# Nanobody edits against an elongation factor G-binding protein

Target sequence: MFRIESEKELLRAFRSRDRKHVELPKGTQLPLFVRNYLSWVDPYGVRVFLVFVAPGGKQATGIAFRRDQQGDPALAPKMCDWCRTSTDAEIGLLTTDVDSKRRVGVNLCLDLRCGERLEAQADRSGRSLQDDTAQLIERMARFASEALGYAPGSDA

Starting nanobody: QVQLVESGGGSVQAGGSLRLSCAASGYTSSIKRMGWFRQAPGKEREGVAALDTGDGTTYYADSVKGRFTVSLDNAKNTVYLQMNSLKPEDTALYYCAALEGVDLKLGQRVVRIYWGQGTQVTVSA

This is the structural model for those sequences.
Amino acid sequence: MFRIESEKELLRAFRSRDRKHVELPKGTQLPLFVRNYLSWVDPYGVRVFLVFVAPGGKQATGIAFRRDQQGDPALAPKMCDWCRTSTDAEIGLLTTDVDSKRRVGVNLCLDLRCGERLEAQADRSGRSLQDDTAQLIERMARFASEALGYAPGSDA
Amino acid sequence: QVQLVESGGGSVQAGGSLRLSCAASGYTSSIKRMGWFRQAPGKEREGVAALDTGDGTTYYADSVKGRFTVSLDNAKNTVYLQMNSLKPEDTALYYCAALEGVDLKLGQRVVRIYWGQGTQVTVSA
Repeated sequence: MFRIESEKELLRAFRSRDRKHVELPKGTQLPLFVRNYLSWVDPYGVRVFLVFVAPGGKQATGIAFRRDQQGDPALAPKMCDWCRTSTDAEIGLLTTDVDSKRRVGVNLCLDLRCGERLEAQADRSGRSLQDDTAQLIERMARFASEALGYAPGSDA
Repeated sequence: QVQLVESGGGSVQAGGSLRLSCAASGYTSSIKRMGWFRQAPGKEREGVAALDTGDGTTYYADSVKGRFTVSLDNAKNTVYLQMNSLKPEDTALYYCAALEGVDLKLGQRVVRIYWGQGTQVTVSA
């Protein structure tokens, strides 16, 4: 659980290269109290934003994704690589730039509402919601560090 | 590391043809797809054509199907884009791209996309 006090604090979670694209939904009130992670889609349905705190970390990490159509939609994966659910989700490639010459992507729920789907799955199957949520956040953190080069205390 | 250098851009009148080339170095077996993106002024970069390196399957944006052909010369590590029946709306900076598959821990299948510097294509009405 963590807190976002201001829009300036929110923007600071993102890399400087991403900040020009970040905008909270109209009418969002601050401070925000975030249980696991925060996600939202821009008004045009093109960009998807994610804010979380890595396990053992103190500062929020923000990732600005784009919905990217890099393959045949008929061959799109049916399962999100992070939450591993396939129920009632549109799955597709979310990408973000590493730098001016490199982009990385992963097939995810296009809305990043993975937490809601894990809750529904836990209700049906008796799976541990706590364990599944911890795995989700760990995958986010490993993507940030291994694919984007985030480190504790970097690019704040 | 993968390095990509494009060439063959230029100016041409509508209905004309151009052939773009992309020389690749640092090429590895982890490269799964190669192809071309383009970016027109004020627009986001979009995929144009791609080729799977394993089985040679090709993919095209709807706007270029039947007009553009992507191919790969493995002996020269060079990917080509043959552009026929060019239209003014094809005017853009064209980037060669390589897509690498990377498996991260916890079963994450990440894709990395590399670009070259780009080559300009300008199509006059």

The target is a bacterial elongation factor G-binding protein with a C-terminal treble-clef zinc-finger domain. The nanobody's CDR3 loop and adjoining framework pair with the target backbone along Lys101 to Gly105. CDR3 also reaches target Asp81, Trp82 and the helix around Arg139, while the framework meets target Arg66 and Gln70. Numbering is sequential along each chain and follows no antibody scheme.

The structures and binding effects described here, however plausible, are computed rather than measured. Each round edits the template, meaning the best design so far.

## 1. Leucine 106 to isoleucine

With this edit, predicted binding comes out far weaker than for the template. Binder Leu106 rests against target Glu138 and Arg139, and its backbone hydrogen-bonds to target Arg84 and Arg139. The variant cannot be placed reliably; branching next to the backbone may distort the loop.

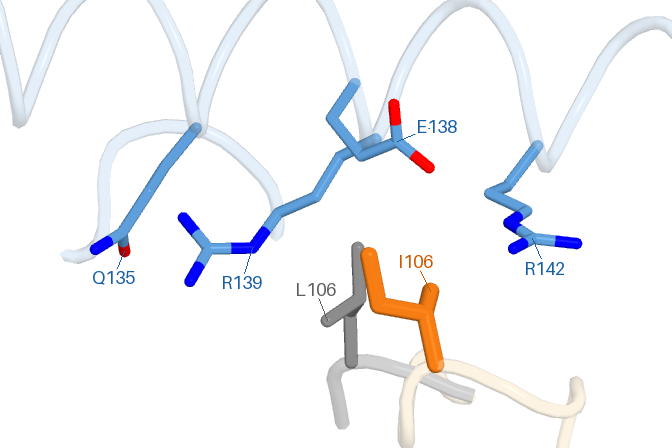
Leucine 106 to isoleucine, with the old side chain gray, the new one orange, and target residues including Glu138 and Arg139 blue. Throughout, dashed lines are the polar contacts of just the one model drawn; a bond that most other predictions lack is treated as absent in the text.

## 2. Glycine 107 to isoleucine and arginine 109 to lysine

The predicted outcome for this pair, relative to the template, is a large loss. Binder Gly107 makes a backbone hydrogen bond to target Arg84, and binder Arg109 a salt bridge to target Asp81. No dependable pose emerges, and neither edit can be blamed alone.

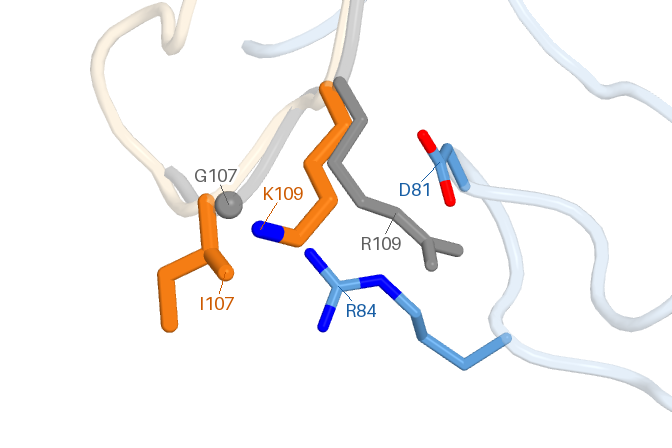
Glycine 107 to isoleucine and arginine 109 to lysine, beside target Asp81 and Arg84.

## 3. Tyrosine 59 to histidine

The thing to know about this edit is that it leaves predicted binding about the same. Either ring in CDR2 only grazes target Asp72, although binder Lys105 stops packing against target Arg142. The starting design remains the template.

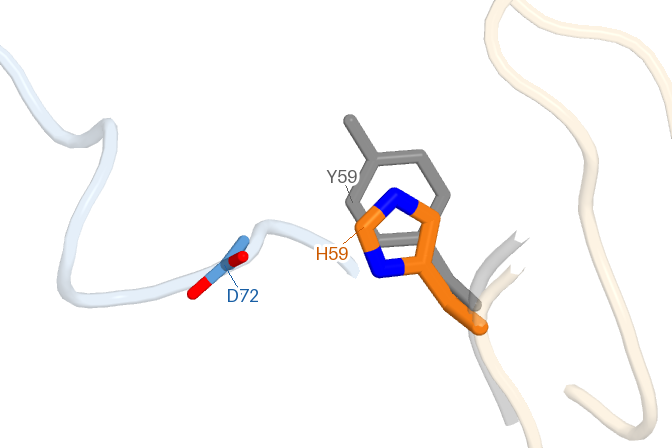
Tyrosine 59 to histidine, near target Asp72.

## 4. Isoleucine 113 to aspartate

With aspartate here, modelled binding comes out far weaker than for the template. Binder Ile113 pairs backbones with target Arg103 and packs against it. The variant's placement is uncertain, but aspartate plausibly suits both strand pairing and nonpolar packing poorly, even beside a positive charge.

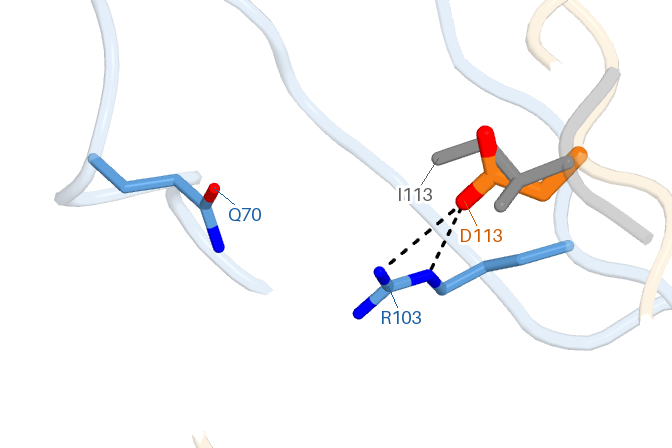
Isoleucine 113 to aspartate, near target Gln70 and Arg103.

## 5. Arginine 109 to glycine

The computed outcome against the template is a large loss. Glycine removes the side chain that forms the salt bridge with target Asp81, and may also loosen CDR3. Without a trustworthy pose, these effects cannot be separated.

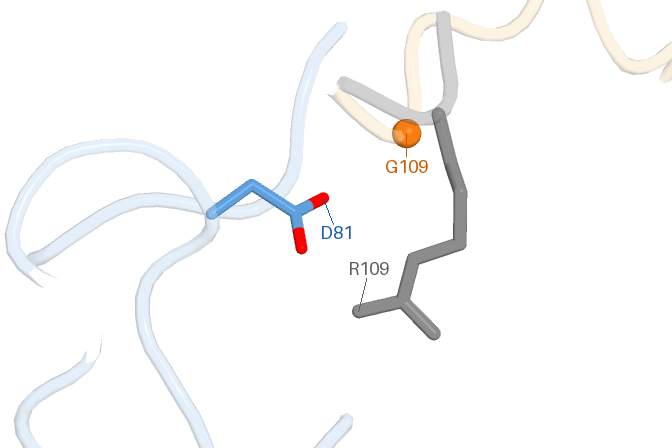
Arginine 109 to glycine, beside target Asp81.

## 6. Leucine 99 to tyrosine and leucine 106 to glycine

The point about this pair is that it greatly strengthens the predicted interaction, giving a new template. Binder Leu99 has no steady contact, whereas tyrosine hydrogen-bonds to target Asp68 and lies against target Asp68, Gln70 and Leu93. Binder Gly106 gives up leucine's contacts and merely brushes target Arg142.

Elsewhere, binder Trp36 gains a backbone hydrogen bond to target Gln70, and binder Lys105 no longer sits near the like-charged target Arg142. Either edit may contribute.

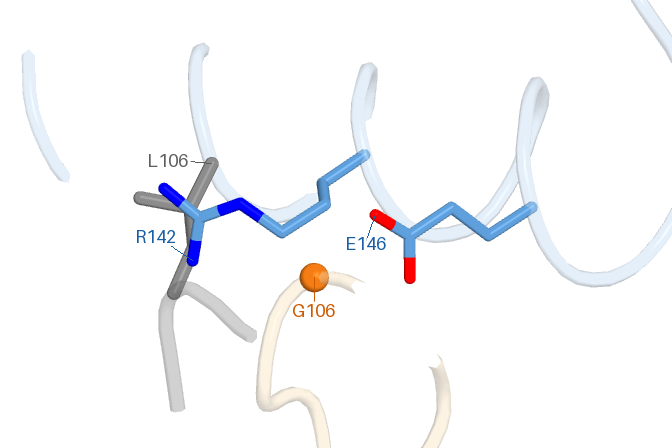
Leucine 106 to glycine, near target Arg142 and Glu146, with the old binder laid onto the new pose.

## 7. Arginine 33 to valine

With this CDR1 edit, predicted binding comes out far weaker than for the template. Arginine only skims target Asp68 and Gln70, while valine packs against target Leu75. However, binder Tyr99 loses its hold on target Asp68, and binder Trp36 its bond to target Gln70, suggesting that arginine supports its neighbours' contacts.

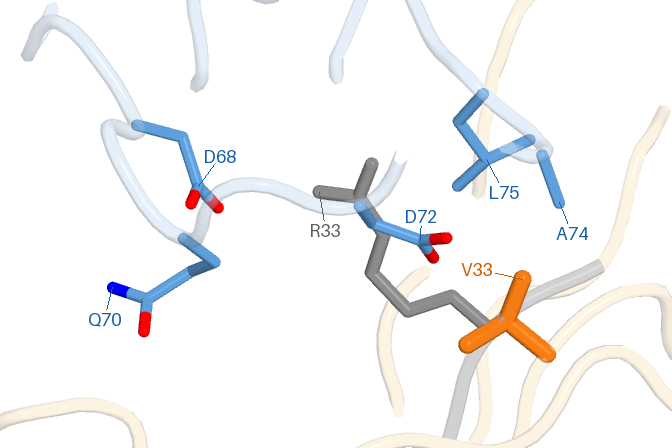
Arginine 33 to valine, near target Asp68, Gln70 and Leu75.

## 8. Arginine 109 to tyrosine

The modelled outcome against the template is a wash, and arginine stays. Tyrosine trades the salt bridge for faint contact with target Asp81 and Val106. The charge thus seems dispensable in this template, so glycine's earlier loss may reflect flexibility.

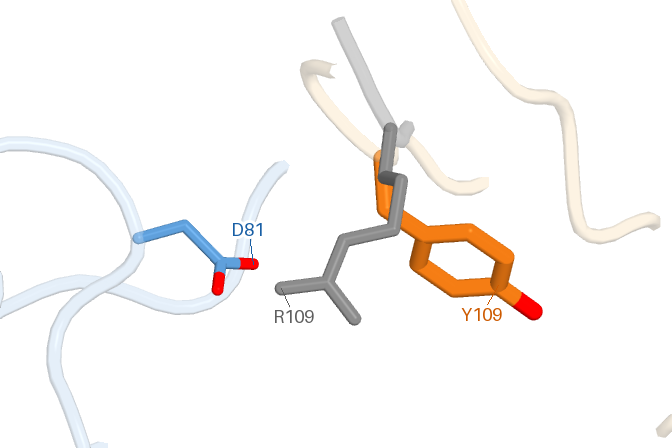
Arginine 109 to tyrosine, beside target Asp81.

## 9. Isoleucine 113 to leucine

The thing to know about this edit is that it weakens the predicted interaction. Both residues pair backbones with target Arg103 and pack against it, so the contacts do not explain the result. Isoleucine's greater preference for strands may matter.

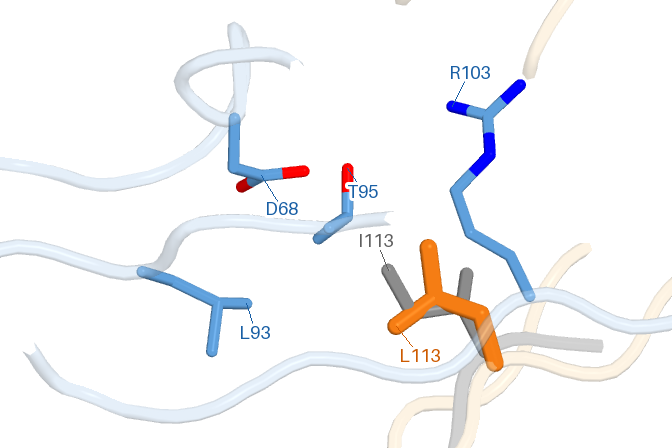
Isoleucine 113 to leucine, near target Leu93, Thr95 and Arg103.

## 10. Tyrosine 99 to leucine and glutamine 108 to leucine

With both edits, computed binding comes out far weaker than for the template, with no reliable pose. Leucine side chains cannot reproduce the hydrogen bonds from binder Tyr99 to target Asp68 or from binder Gln108 to target Trp82. Either loss could matter.

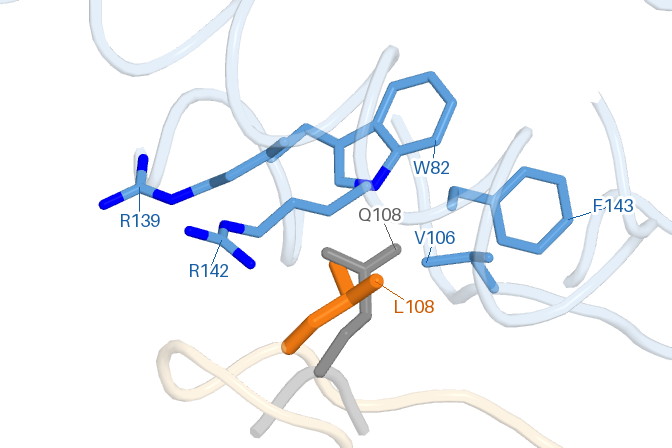
Glutamine 108 to leucine, near target Trp82, Arg139 and Phe143.

## 11. Tyrosine 59 to glutamate

The predicted outcome, compared with the template, is a loss. Both residues lie against target Gly71, but binder Tyr99 stops packing against target Asp68 and Gln70. A negative charge may be unwelcome beside this acidic target loop.

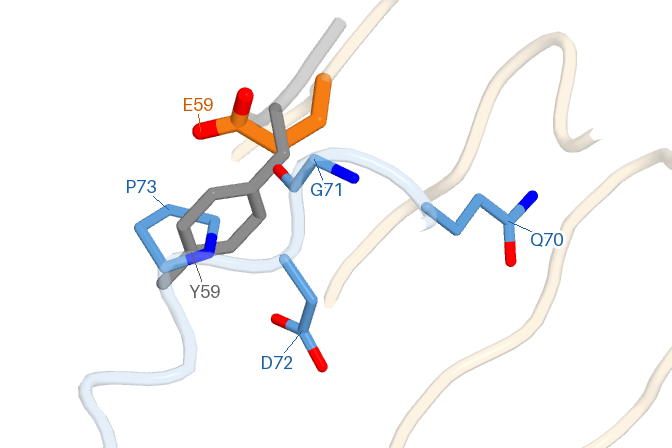
Tyrosine 59 to glutamate, near target Gln70, Gly71 and Asp72.

## 12. Tyrosine 99 to phenylalanine

The point about this edit is that it greatly weakens the modelled interaction. The ring still meets target Gln70 but loses the hydrogen bond to target Asp68 and the packing against target Asp68 and Leu93. Since only the hydroxyl is removed, that group probably anchors the ring.

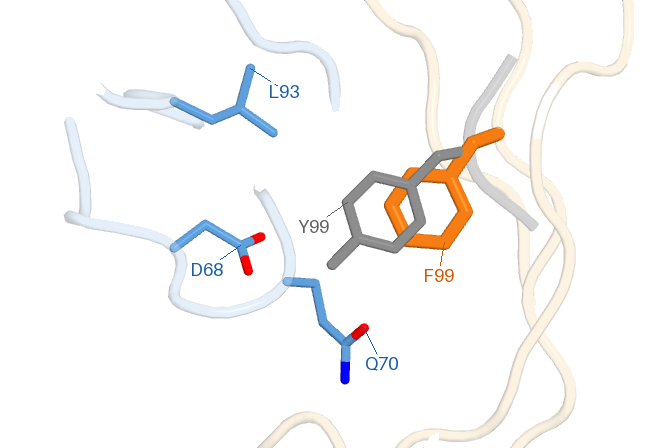
Tyrosine 99 to phenylalanine, among target Asp68, Gln70 and Leu93.

## 13. Tyrosine 99 to asparagine and glutamine 108 to valine

With this pair, predicted binding comes out weaker than for the template. The pose shifts, and the hydrogen bonds to target Asp68 and Trp82 disappear. Asparagine hardly reaches target Leu93, while valine settles against target Arg142, Phe143 and Glu146, perhaps compensating in part.

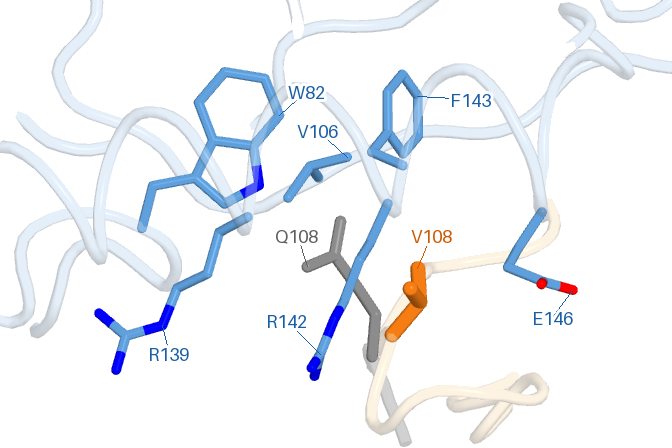
Glutamine 108 to valine, near target Trp82, Arg142, Phe143 and Glu146.

## 14. Arginine 112 to glutamate

The computed outcome against the template is a gain, and the edit carries forward. Arginine only brushes target Arg103 and Val104, whereas glutamate forms a salt bridge with target Arg102. Complementing this positively charged stretch apparently outweighs some lost packing against target Gln70 and Arg103.

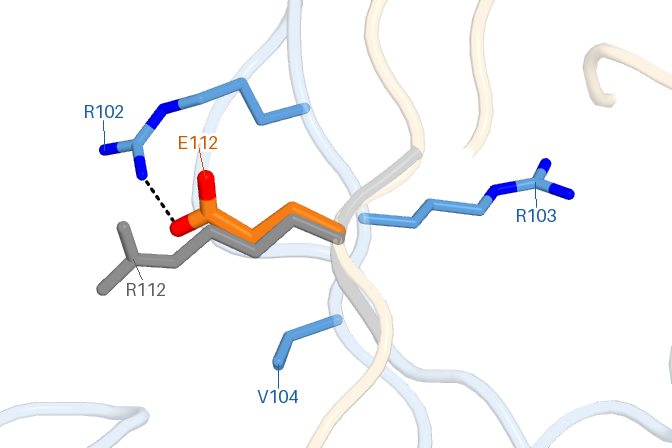
Arginine 112 to glutamate, beside target Arg102, Arg103 and Val104.

## 15. Alanine 50 to serine and tyrosine 59 to histidine

The thing to know about these CDR2 edits is that they strengthen the predicted interaction, and both are kept. Alanine scarcely meets target Gln70, while serine hydrogen-bonds to its backbone and side chain. Histidine keeps tyrosine's packing against target Gln70 and Gly71, drops that against target Asp72, and hydrogen-bonds to the backbone of target Gln69. Histidine alone is neutral in round 3, but on a different template, so neither edit gets sole credit.

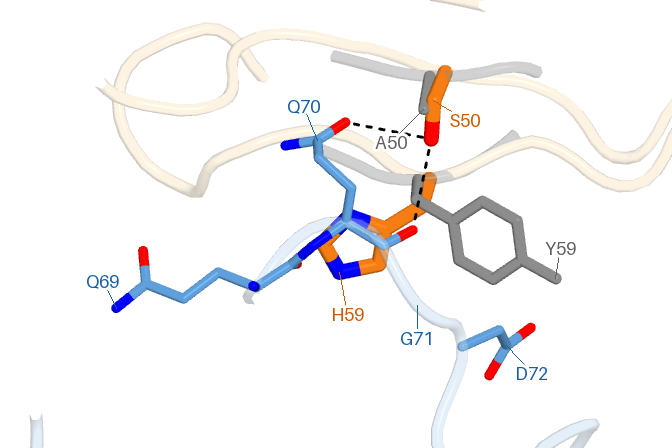
Alanine 50 to serine and tyrosine 59 to histidine, along target Gln69 to Asp72.

## What the target wants

The best design carries Ser50, His59, Tyr99, Gly106 and Glu112, and is predicted to bind far more strongly than the start.

Final sequence: QVQLVESGGGSVQAGGSLRLSCAASGYTSSIKRMGWFRQAPGKEREGVASLDTGDGTTHYADSVKGRFTVSLDNAKNTVYLQMNSLKPEDTALYYCAAYEGVDLKGGQRVVEIYWGQGTQVTVSA

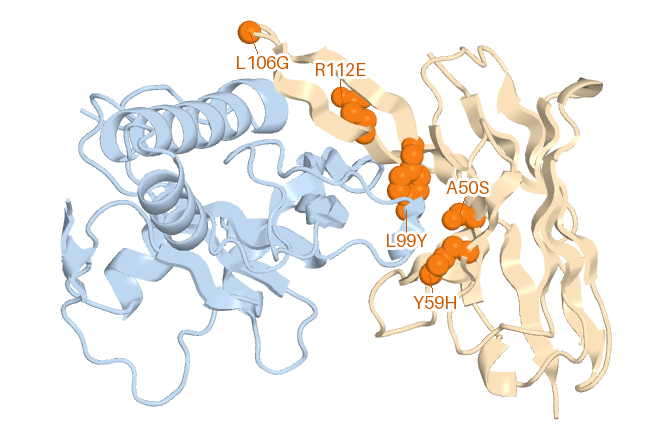
The final complex, with the target pale blue, the binder pale orange and the changed side chains as orange spheres.

The predictions favor a binder whose Val111, Ile113 and Trp115 pair with the target backbone from Lys101 to Gly105, with an acidic side chain at binder position 112 facing target Arg102. At the target loop from Asp68 to Gly71, they favor hydrogen-bonding partners: binder Tyr99 with its hydroxyl, apparently supported by Arg33, and Ser50 together with His59. Binder Gln108 bonds to target Trp82, though its contribution is never isolated.

In the binder, position 109 accepts arginine or tyrosine, and glycine at 106 works alongside Tyr99. The predictions disfavor valine at 33, glutamate at 59, phenylalanine at 99, isoleucine at 106, glycine at 109, and aspartate or leucine at 113.